A lone tryptophan sits on a strand of the DUF6894 domain-containing protein from Rhizobium, in a site that also takes in a glutamine-bearing loop and a helix studded with glutamates. What should an antibody Fv offer such a surface? Every structure and outcome here is computed by a structure prediction model, and real binding may differ.

The target: MLYYFNLCSDDWIDIDQQGVDLPTLEDARREADRAAREMVAELVLENRRIDGLRFEIADQDGNRLETVRFRDVIRFE

The starting Fv: VH: QVQLVQSGAEVKKPGASVKVSCKAFGYGSSSLRTHWVRQAPGQGLEWVGWINEYLPQPNYAQKFQGRVTMTRDTSISTAYMELSRLRSDDTAVYYCARQGLESHELDIWGQGTMVTVSS VL: DIQMTQSPSSVSASVGDRVTIACRASESISNKLNWYQQRPGKAPQLLIYAASNLQSGVPSRFSGSGSGTDFTLTINSLQPEDFATYYCQQYYTGRPTFGGGTKLEIK

Co-folded model of the target and the binder:
């Protein structure tokens, strides 16, 4: 099934018009989580903000299925 | 300051392939996407495609679909564009350009790589 | 894909003149339009983003306006270093497209 990974912030949205064919929503969530962790690592190294950034996973009809917030992919505890 | 440094000029025969590299240098060099834009001699800018730096998805302009492959090696901050089955009308300067993590503009461009396809 | 039409294709002007370059999108792109300057033999450089915002280091004689389908780039008091080709580019979709360019020649 195609899952669309929209990258969002408070000020803008980058709509994924292509999607990624993945077996399940859980697979899509794992991909978004992995990508977010990599991006957060790069942002931290560059001393840049991460708050407000998130992936919003959608289906081909634009229905929001899941949200992966960048702040939630970091372990503090 | 961020810089994109591209591989050197290439001369190819029709039917061959070319692979151009684009290496990012400098603090703050991270990007969401690396775009490739070409310019035939005396002509305008033509978008070839982009590679997402973090998700397994490229996006190619329709006219290049099936002939172009864009890849990346994040461990060395390098993006690649490979164009196959070259034709004389593929003769152009090929630019890489960065789309930053919070922006939609192409704010940093490489110096360009001249690819000449001649028989 | 969204087509971007620039006019004029070239313009000759004198130092000190006011020059206006137009860009039209084949469908509404909101304010998702960039302008680039390309000097001969150089890579393009970002001039204006989101229709009207000047990139850092760009002189205030440059301005952009428009929304929807019709956009303009204006250069007030043209300088010799403004001799270049100018491109608009939409980023409303994930498949950006460029206008055909406008060559500005100093008379």
């Amino acid at each position: 099934m195609l899952y669309y990974f929209n990258l969002c912030s408070d000020d803008w949205i980058d709509i994924d018009q292509q999607g990624v064919d993945l077996p399940t929503l859980e697979d899509a969530r794992r991909e978004a989580d992995r990508a977010a962790r990599e991006m957060v690592a790069e942002l931290v190294l560059e001393n840049r903000r991460i708050d407000g950034l998130r992936f919003e996973i959608a289906d081909q009809d634009g229905n929001r299925l899941e949200t992966v917030r960048f702040r939630d992919v970091i372990r503090f505890e | 300051q961020v810089q994109l440094v591209q591989s050197g000029a290439e001369v190819k025969k029709p039917g061959a392939s070319v692979k151009v590299s684009c290496k990012a240098f400098g603090y703050g060099s991270s990007s969401l996407r690396t775009h490739w834009v070409r310019q035939a001699p005396g002509q305008g800018l033509e978008w070839v495609g982009w590679i997402n730096e973090y998700l397994p998805q490229p996006n190619y302009a329709q006219k290049f679909q099936g002939r172009v492959t864009m890849t990346r090696d994040t461990s060395i901050s390098t993006a690649y564009m490979e164009l196959s089955r070259l034709r004389s009308d593929d003769t152009a300067v090929y630019y890489c350009a960065r789309q930053g993590l919070e922006s939609h503009e192409l704010d940093i461009w490489g110096q360009g790589t001249m690819v000449t396809v001649s028989s | 894909d969204i087509q971007m039409t620039q006019s004029p294709s070239s313009v000759s002007a004198s130092v000190g003149d006011r020059v206006t370059i137009a860009c039209r999108a084949s469908e509404s792109i909101s304010n998702k339009l960039n302008w680039y300057q390309q000097r001969p033999g150089k890579a393009p450089q970002l001039l204006i983003y989101a229709a009207s915002n000047l990139q850092s280091g760009v002189p205030s004689r440059f301005s952009g306006s428009g929304s929807g389908t019709d956009f303009t780039l204006t250069i007030n008091s043209l300088q010799p270093e403004d001799f270049a080709t100018y491109y608009c580019q939409q980023y409303y979709t994930g498949r950006p497209t460029f206008g055909g360019g406008t060559k500005l020649e100093i008379k």

Antibody residues are marked VH or VL and numbered sequentially along each chain, not by an antibody scheme. At the start, CDR-H1 hydrogen-bonds to target E46, CDR-H2 reaches from the helix to the loop around target D16, and CDR-H3 lies against the tryptophan, target W12. Each trial alters the best design so far, called the parent.

What happens when CDR-H3 takes two tyrosines, VH L101Y+H104Y?

Prediction: The variant ranks lower, and the start remains the parent. There, VH L101 touches target L43, while VH H104 rests against target W12 and D14. With the tyrosines, the antibody cannot be placed reliably. The larger rings may crowd the site, but there are no dependable new contacts to show it.

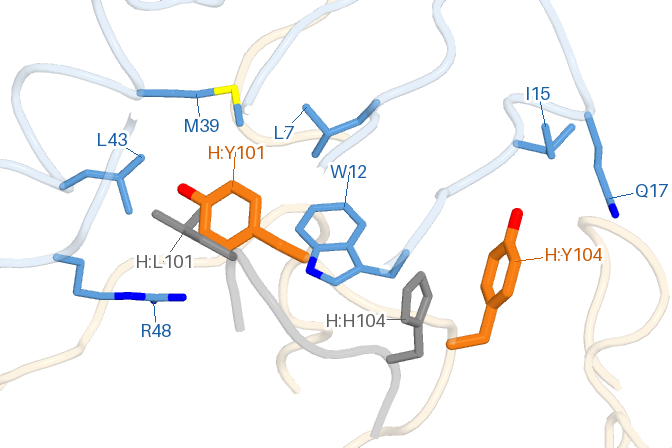
VH L101Y+H104Y near target W12, M39 and L43, with old side chains in gray, new ones in orange and target residues in blue. These views use one predicted model apiece and draw its polar contacts as dashes; a bond that most other predictions lack is treated as absent in the text.

How about removing a hydroxyl and reversing a charge, with VH S30A+E53K?

Prediction: This pair ranks higher and is carried forward. VH E53 has no steady partner, whereas lysine forms a salt bridge with target E42, a natural match for an acidic helix. Alanine at VH 30 gives up serine's side-chain hydrogen bond to target E46, keeps the backbone one, and touches target L43. VH Y27 loses its bond to the backbone of target L45. The salt bridge is a plausible cause, though neither change is tested alone.

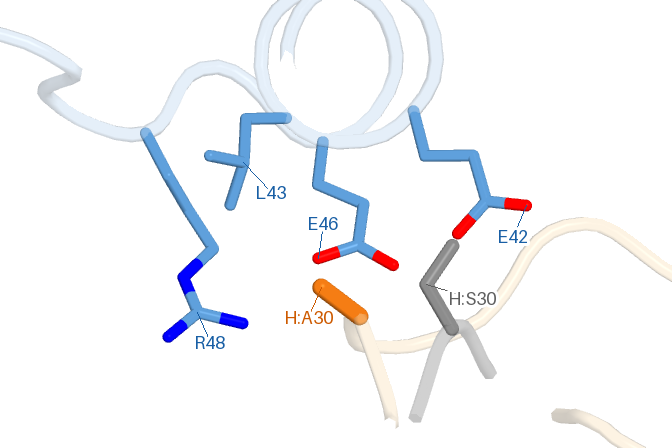
VH S30A beside target E42, L43 and E46.

What does a larger side chain do in CDR-H2, as in VH L55W?

Prediction: It ranks far lower, so leucine stays. The leucine sits against target F5 and A35; tryptophan keeps these and reaches target E31 and F55 too. Elsewhere, contacts shift in CDR-H1 and CDR-H3, and VH Q57 loses its hydrogen bond to target D16. The bulky indole may fit only by displacing its neighbours. Touching more of the target does not guarantee a better design.

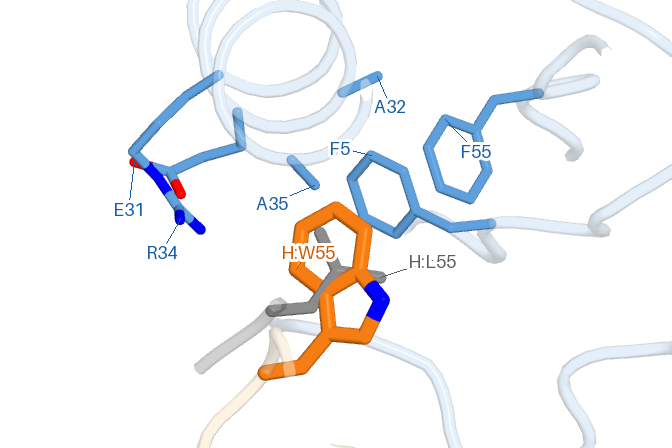
VH L55W among target F5, E31, A35 and F55.

Suppose the next two residues take greasy side chains, VH P56I+Q57M?

Prediction: The result ranks far below the parent and is set aside. Isoleucine leans on target E31, which proline only grazes. But VH Q57 hydrogen-bonds to target D16 and the backbone of G19 while lying along Q18 and V20, and methionine retains just a faint touch on Q18. Losing the amide probably matters, although removing proline may also loosen the loop.

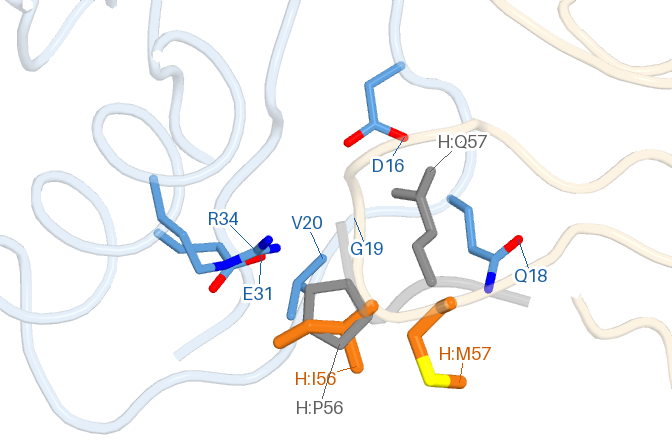
VH P56I+Q57M with target D16, Q18, G19, V20 and E31.

And if VH P56Q is paired with VL T93M?

Prediction: The ranking is lower, and neither change is kept. Glutamine at VH 56 finds no lasting partner, where proline brushes target V20, E31 and R34. VL 93 trades a glancing contact with target Q17 for packing against target I15. These contacts explain little; perhaps proline's value lies in shaping CDR-H2.

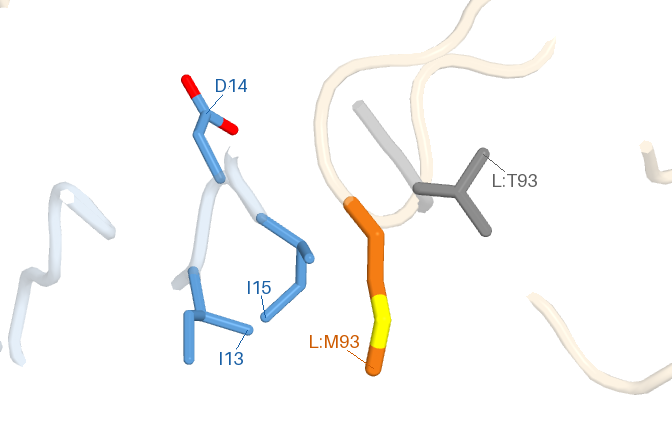
VL T93M near target I13, D14 and I15, with the old binder laid onto the new pose.

Where does VH A30Y+L55I land?

Prediction: It lands far lower, leaving the parent in place. Tyrosine at VH 30 lies against target E46 and R48 and hydrogen-bonds to the latter, but lacks alanine's backbone bond to E46 and contact with L43. Isoleucine at VH 55 keeps target F5 and A35 and adds target F55, while VH Q57 lets go of target Q18 and the G19 backbone. Either the big ring or the branch near the backbone could be shifting a loop.

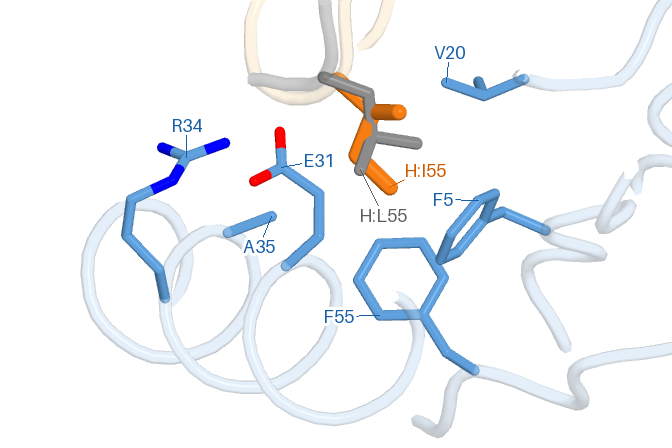
VH L55I among target F5, V20, A35 and F55.

What comes of VH P58T together with VL Y92F?

Prediction: The design ranks higher and becomes the parent. Proline at VH 58 only skims target Q18, while threonine makes a backbone hydrogen bond to it, and VH Q57 stops resting on that residue. At VL 92, a marginal contact with target Q17 disappears. Replacing proline frees a backbone NH and allows new angles, which may suit this polar loop, but the two changes cannot be judged apart.

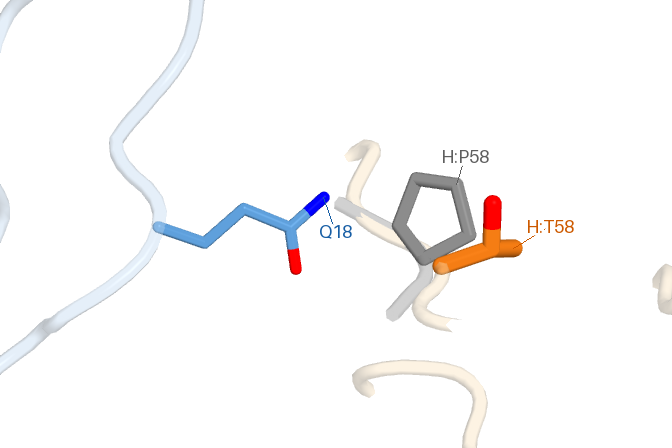
VH P58T beside target Q18.

How does an aromatic ring fare at that same target loop, with VH Q57F?

Prediction: Phenylalanine ranks far lower, and glutamine is retained. The ring lies against target D16 and V20 but cannot reproduce the hydrogen bonds to D16 and the G19 backbone. VH W50 also loses touch with target Q18. Since this change comes alone, and agrees with the methionine variant, it suggests that VH 57 needs hydrogen bonding more than bulk.

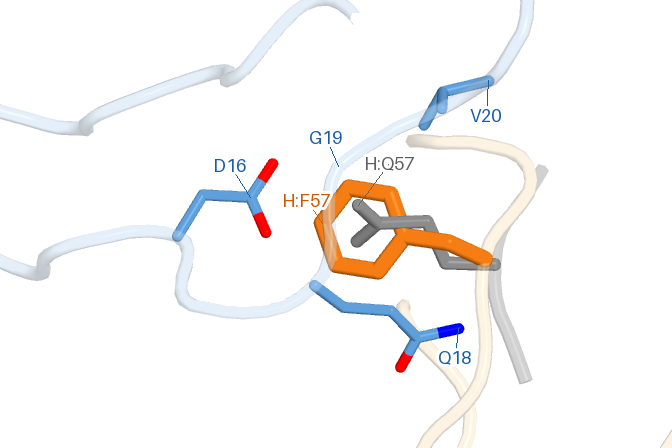
VH Q57F with target D16, Q18, G19 and V20.

What about one nonpolar side chain for another, VH L101M?

Prediction: The ranking is about level, so the parent stands. In this parent, leucine meets target W12, M39 and L43; methionine keeps W12 and M39. The patch seems to accept either a branched or a flexible hydrophobic residue of this size.

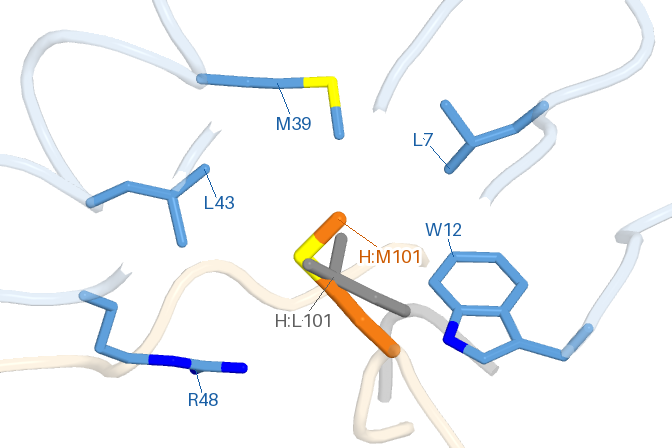
VH L101M near target W12, M39 and L43.

What if one loop gains a glutamate and another gives one up, VH G28E+E102L?

Prediction: Together they rank lower and are dropped. Leucine at VH 102 extends the contact with target W12 to L43, R48 and L53. At VH 28, however, glycine's backbone bond to target E46 gives way to a carboxylate close to target E42. Repulsion, or the loss of glycine's flexibility, may outweigh the added packing.

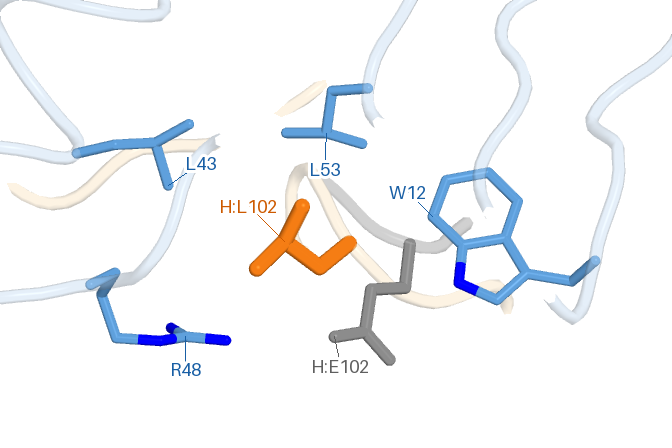
VH E102L with target W12, L43, R48 and L53, the old binder superimposed on the new pose.

How do glycine and proline do in VH Y54G+E102P?

Prediction: This variant ranks far lower and goes no further. In the parent, VH Y54 spreads over target A35, E38, M39 and E42, hydrogen-bonding to the last, and VH E102 touches target W12. Afterward, no trustworthy arrangement of the complex emerges. Stripping the ring from the helix is a likely cost, though proline could also distort CDR-H3.

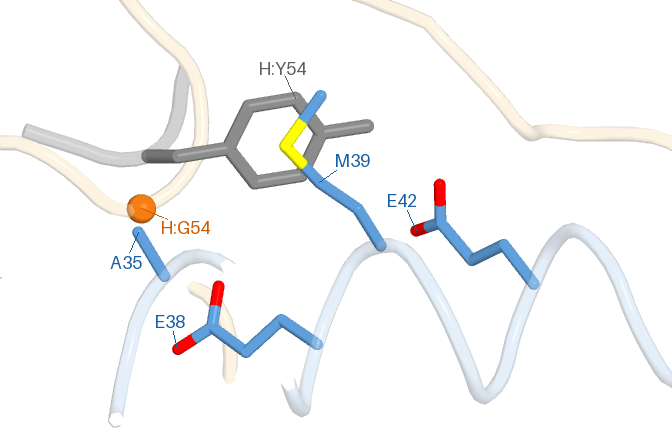
VH Y54G against target A35, E38, M39 and E42.

Does a single hydroxyl matter in VH Y27F?

Prediction: The two designs rank about the same, and tyrosine stays. In the parent it makes only light contact with target L45 and E46, and phenylalanine just brushes L45. With no hydrogen bond to the target at stake, there is apparently little to lose.

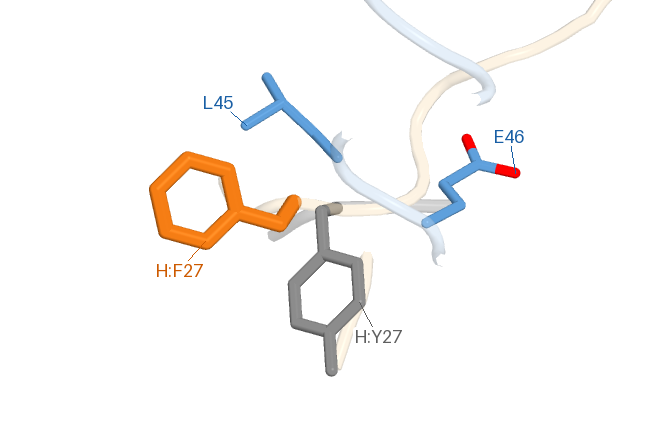
VH Y27F beside target L45 and E46.

What follows from an aspartate in CDR-H1, VH S29D?

Prediction: Aspartate ranks higher and joins the parent. The backbone hydrogen bond from VH 29 moves from target E46 to E42, VH A30 gains contact with target E42, and VH R98 forms a salt bridge with target E46. Against that, the aspartate sits near the like charge of target E46, and VH Y54 loses hold of target E42. The benefit seems to come from a resettling along the helix.

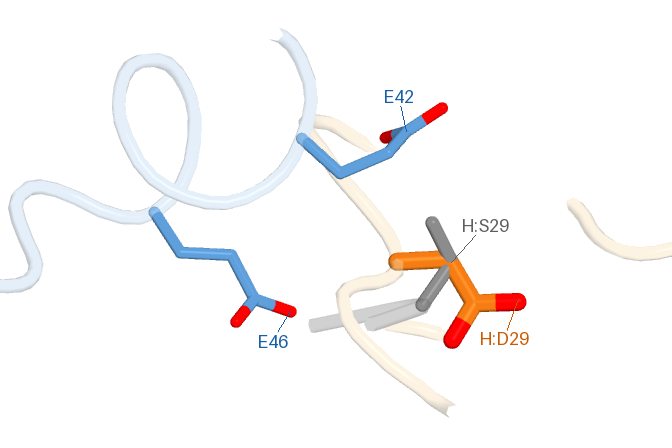
VH S29D with target E42 and E46.

Back in CDR-H2, how does VH L55F compare?

Prediction: It ranks higher, giving a new parent. Leucine at this stage touches only target F5, whereas phenylalanine meets target F5, V20, E31, A35 and F55. VH Q99 gains a hydrogen bond to target D14, though VH R98 nears the like charge of target R48 and VH W50 leaves target Q18. Unlike tryptophan, tried in an earlier parent, this ring leaves VH Q57 bonded to target D16, so it probably fills the pocket without overfilling it.

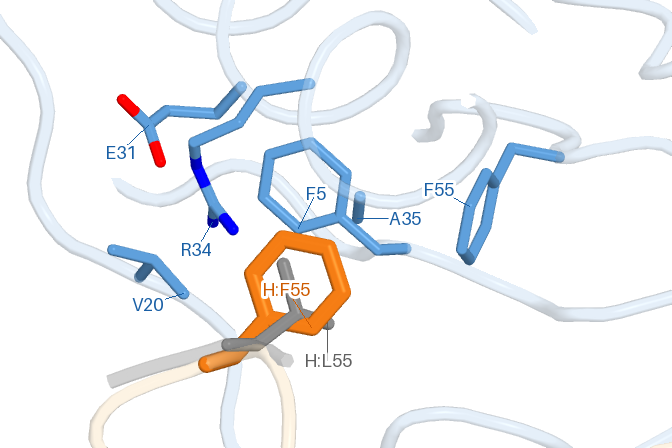
VH L55F among target F5, V20, E31, A35 and F55.

What does swapping an acid for its amide do, in VH D29N?

Prediction: The ranking hardly moves, and aspartate is kept. Asparagine removes the like charge near target E46 but loses the backbone bond to target E42, only grazing those residues. VH Y54 regains its hydrogen bond to target E42, while VH E102 loses a salt bridge with target R48. Gains and losses may cancel, and negative charge at VH 29 appears dispensable.

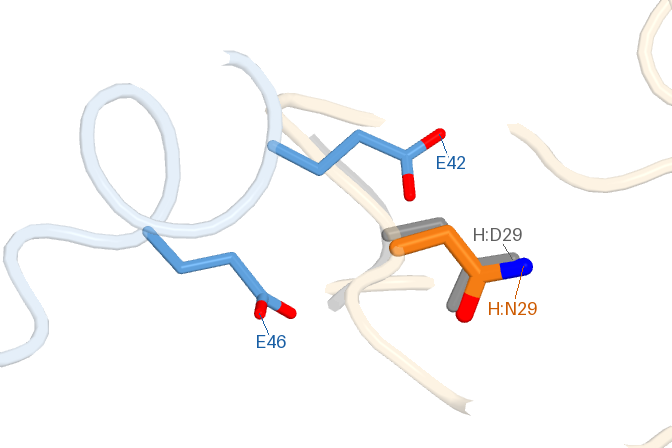
VH D29N beside target E42 and E46.

The best design of the series carries VH S29D+S30A+E53K+L55F+P58T and VL Y92F. It ranks far higher than the start, and its interface is predicted with confidence.

Its sequence: VH: QVQLVQSGAEVKKPGASVKVSCKAFGYGDASLRTHWVRQAPGQGLEWVGWINKYFPQTNYAQKFQGRVTMTRDTSISTAYMELSRLRSDDTAVYYCARQGLESHELDIWGQGTMVTVSS VL: DIQMTQSPSSVSASVGDRVTIACRASESISNKLNWYQQRPGKAPQLLIYAASNLQSGVPSRFSGSGSGTDFTLTINSLQPEDFATYYCQQYFTGRPTFGGGTKLEIK

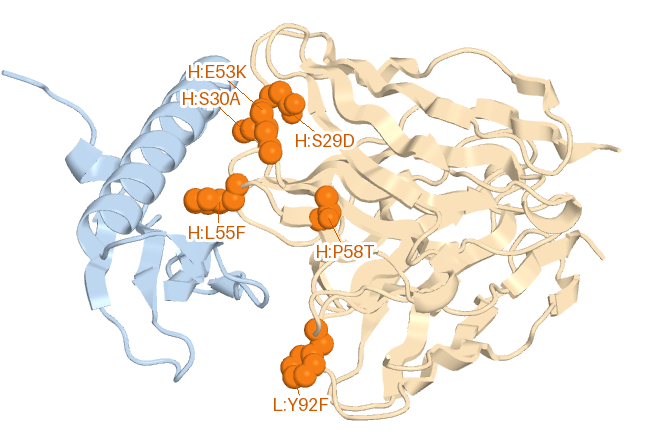
The whole final complex, with the target in pale blue, the binder in pale orange and side chains that differ from the start as orange spheres.

So what does this target want? The predictions favor an interface built around CDR-H2: phenylalanine at VH 55 in the pocket by target F5, glutamine at VH 57 bonding to target D16 and G19, and tyrosine at VH 54 across the helix. They also favor lysine at VH 53 facing target E42, a small residue at VH 30, and threonine at VH 58 with its backbone bond to target Q18, though each was introduced alongside another change. CDR-H1 holds the helix glutamates through backbone bonds, VH R33 and R98 pair with target D14 and E46 respectively, and VH H104 covers target W12. Leucine or methionine serves at VH 101.

The predictions disfavor tryptophan at VH 55 and nonpolar replacements at VH 57. On the weaker evidence of paired changes, they also argue against losing VH Y54 or P56, placing an acid at VH 28, and putting tyrosines at VH 30, 101 or 104. Extra packing is favored where it leaves the hydrogen bonds to the target's loop and helix in place.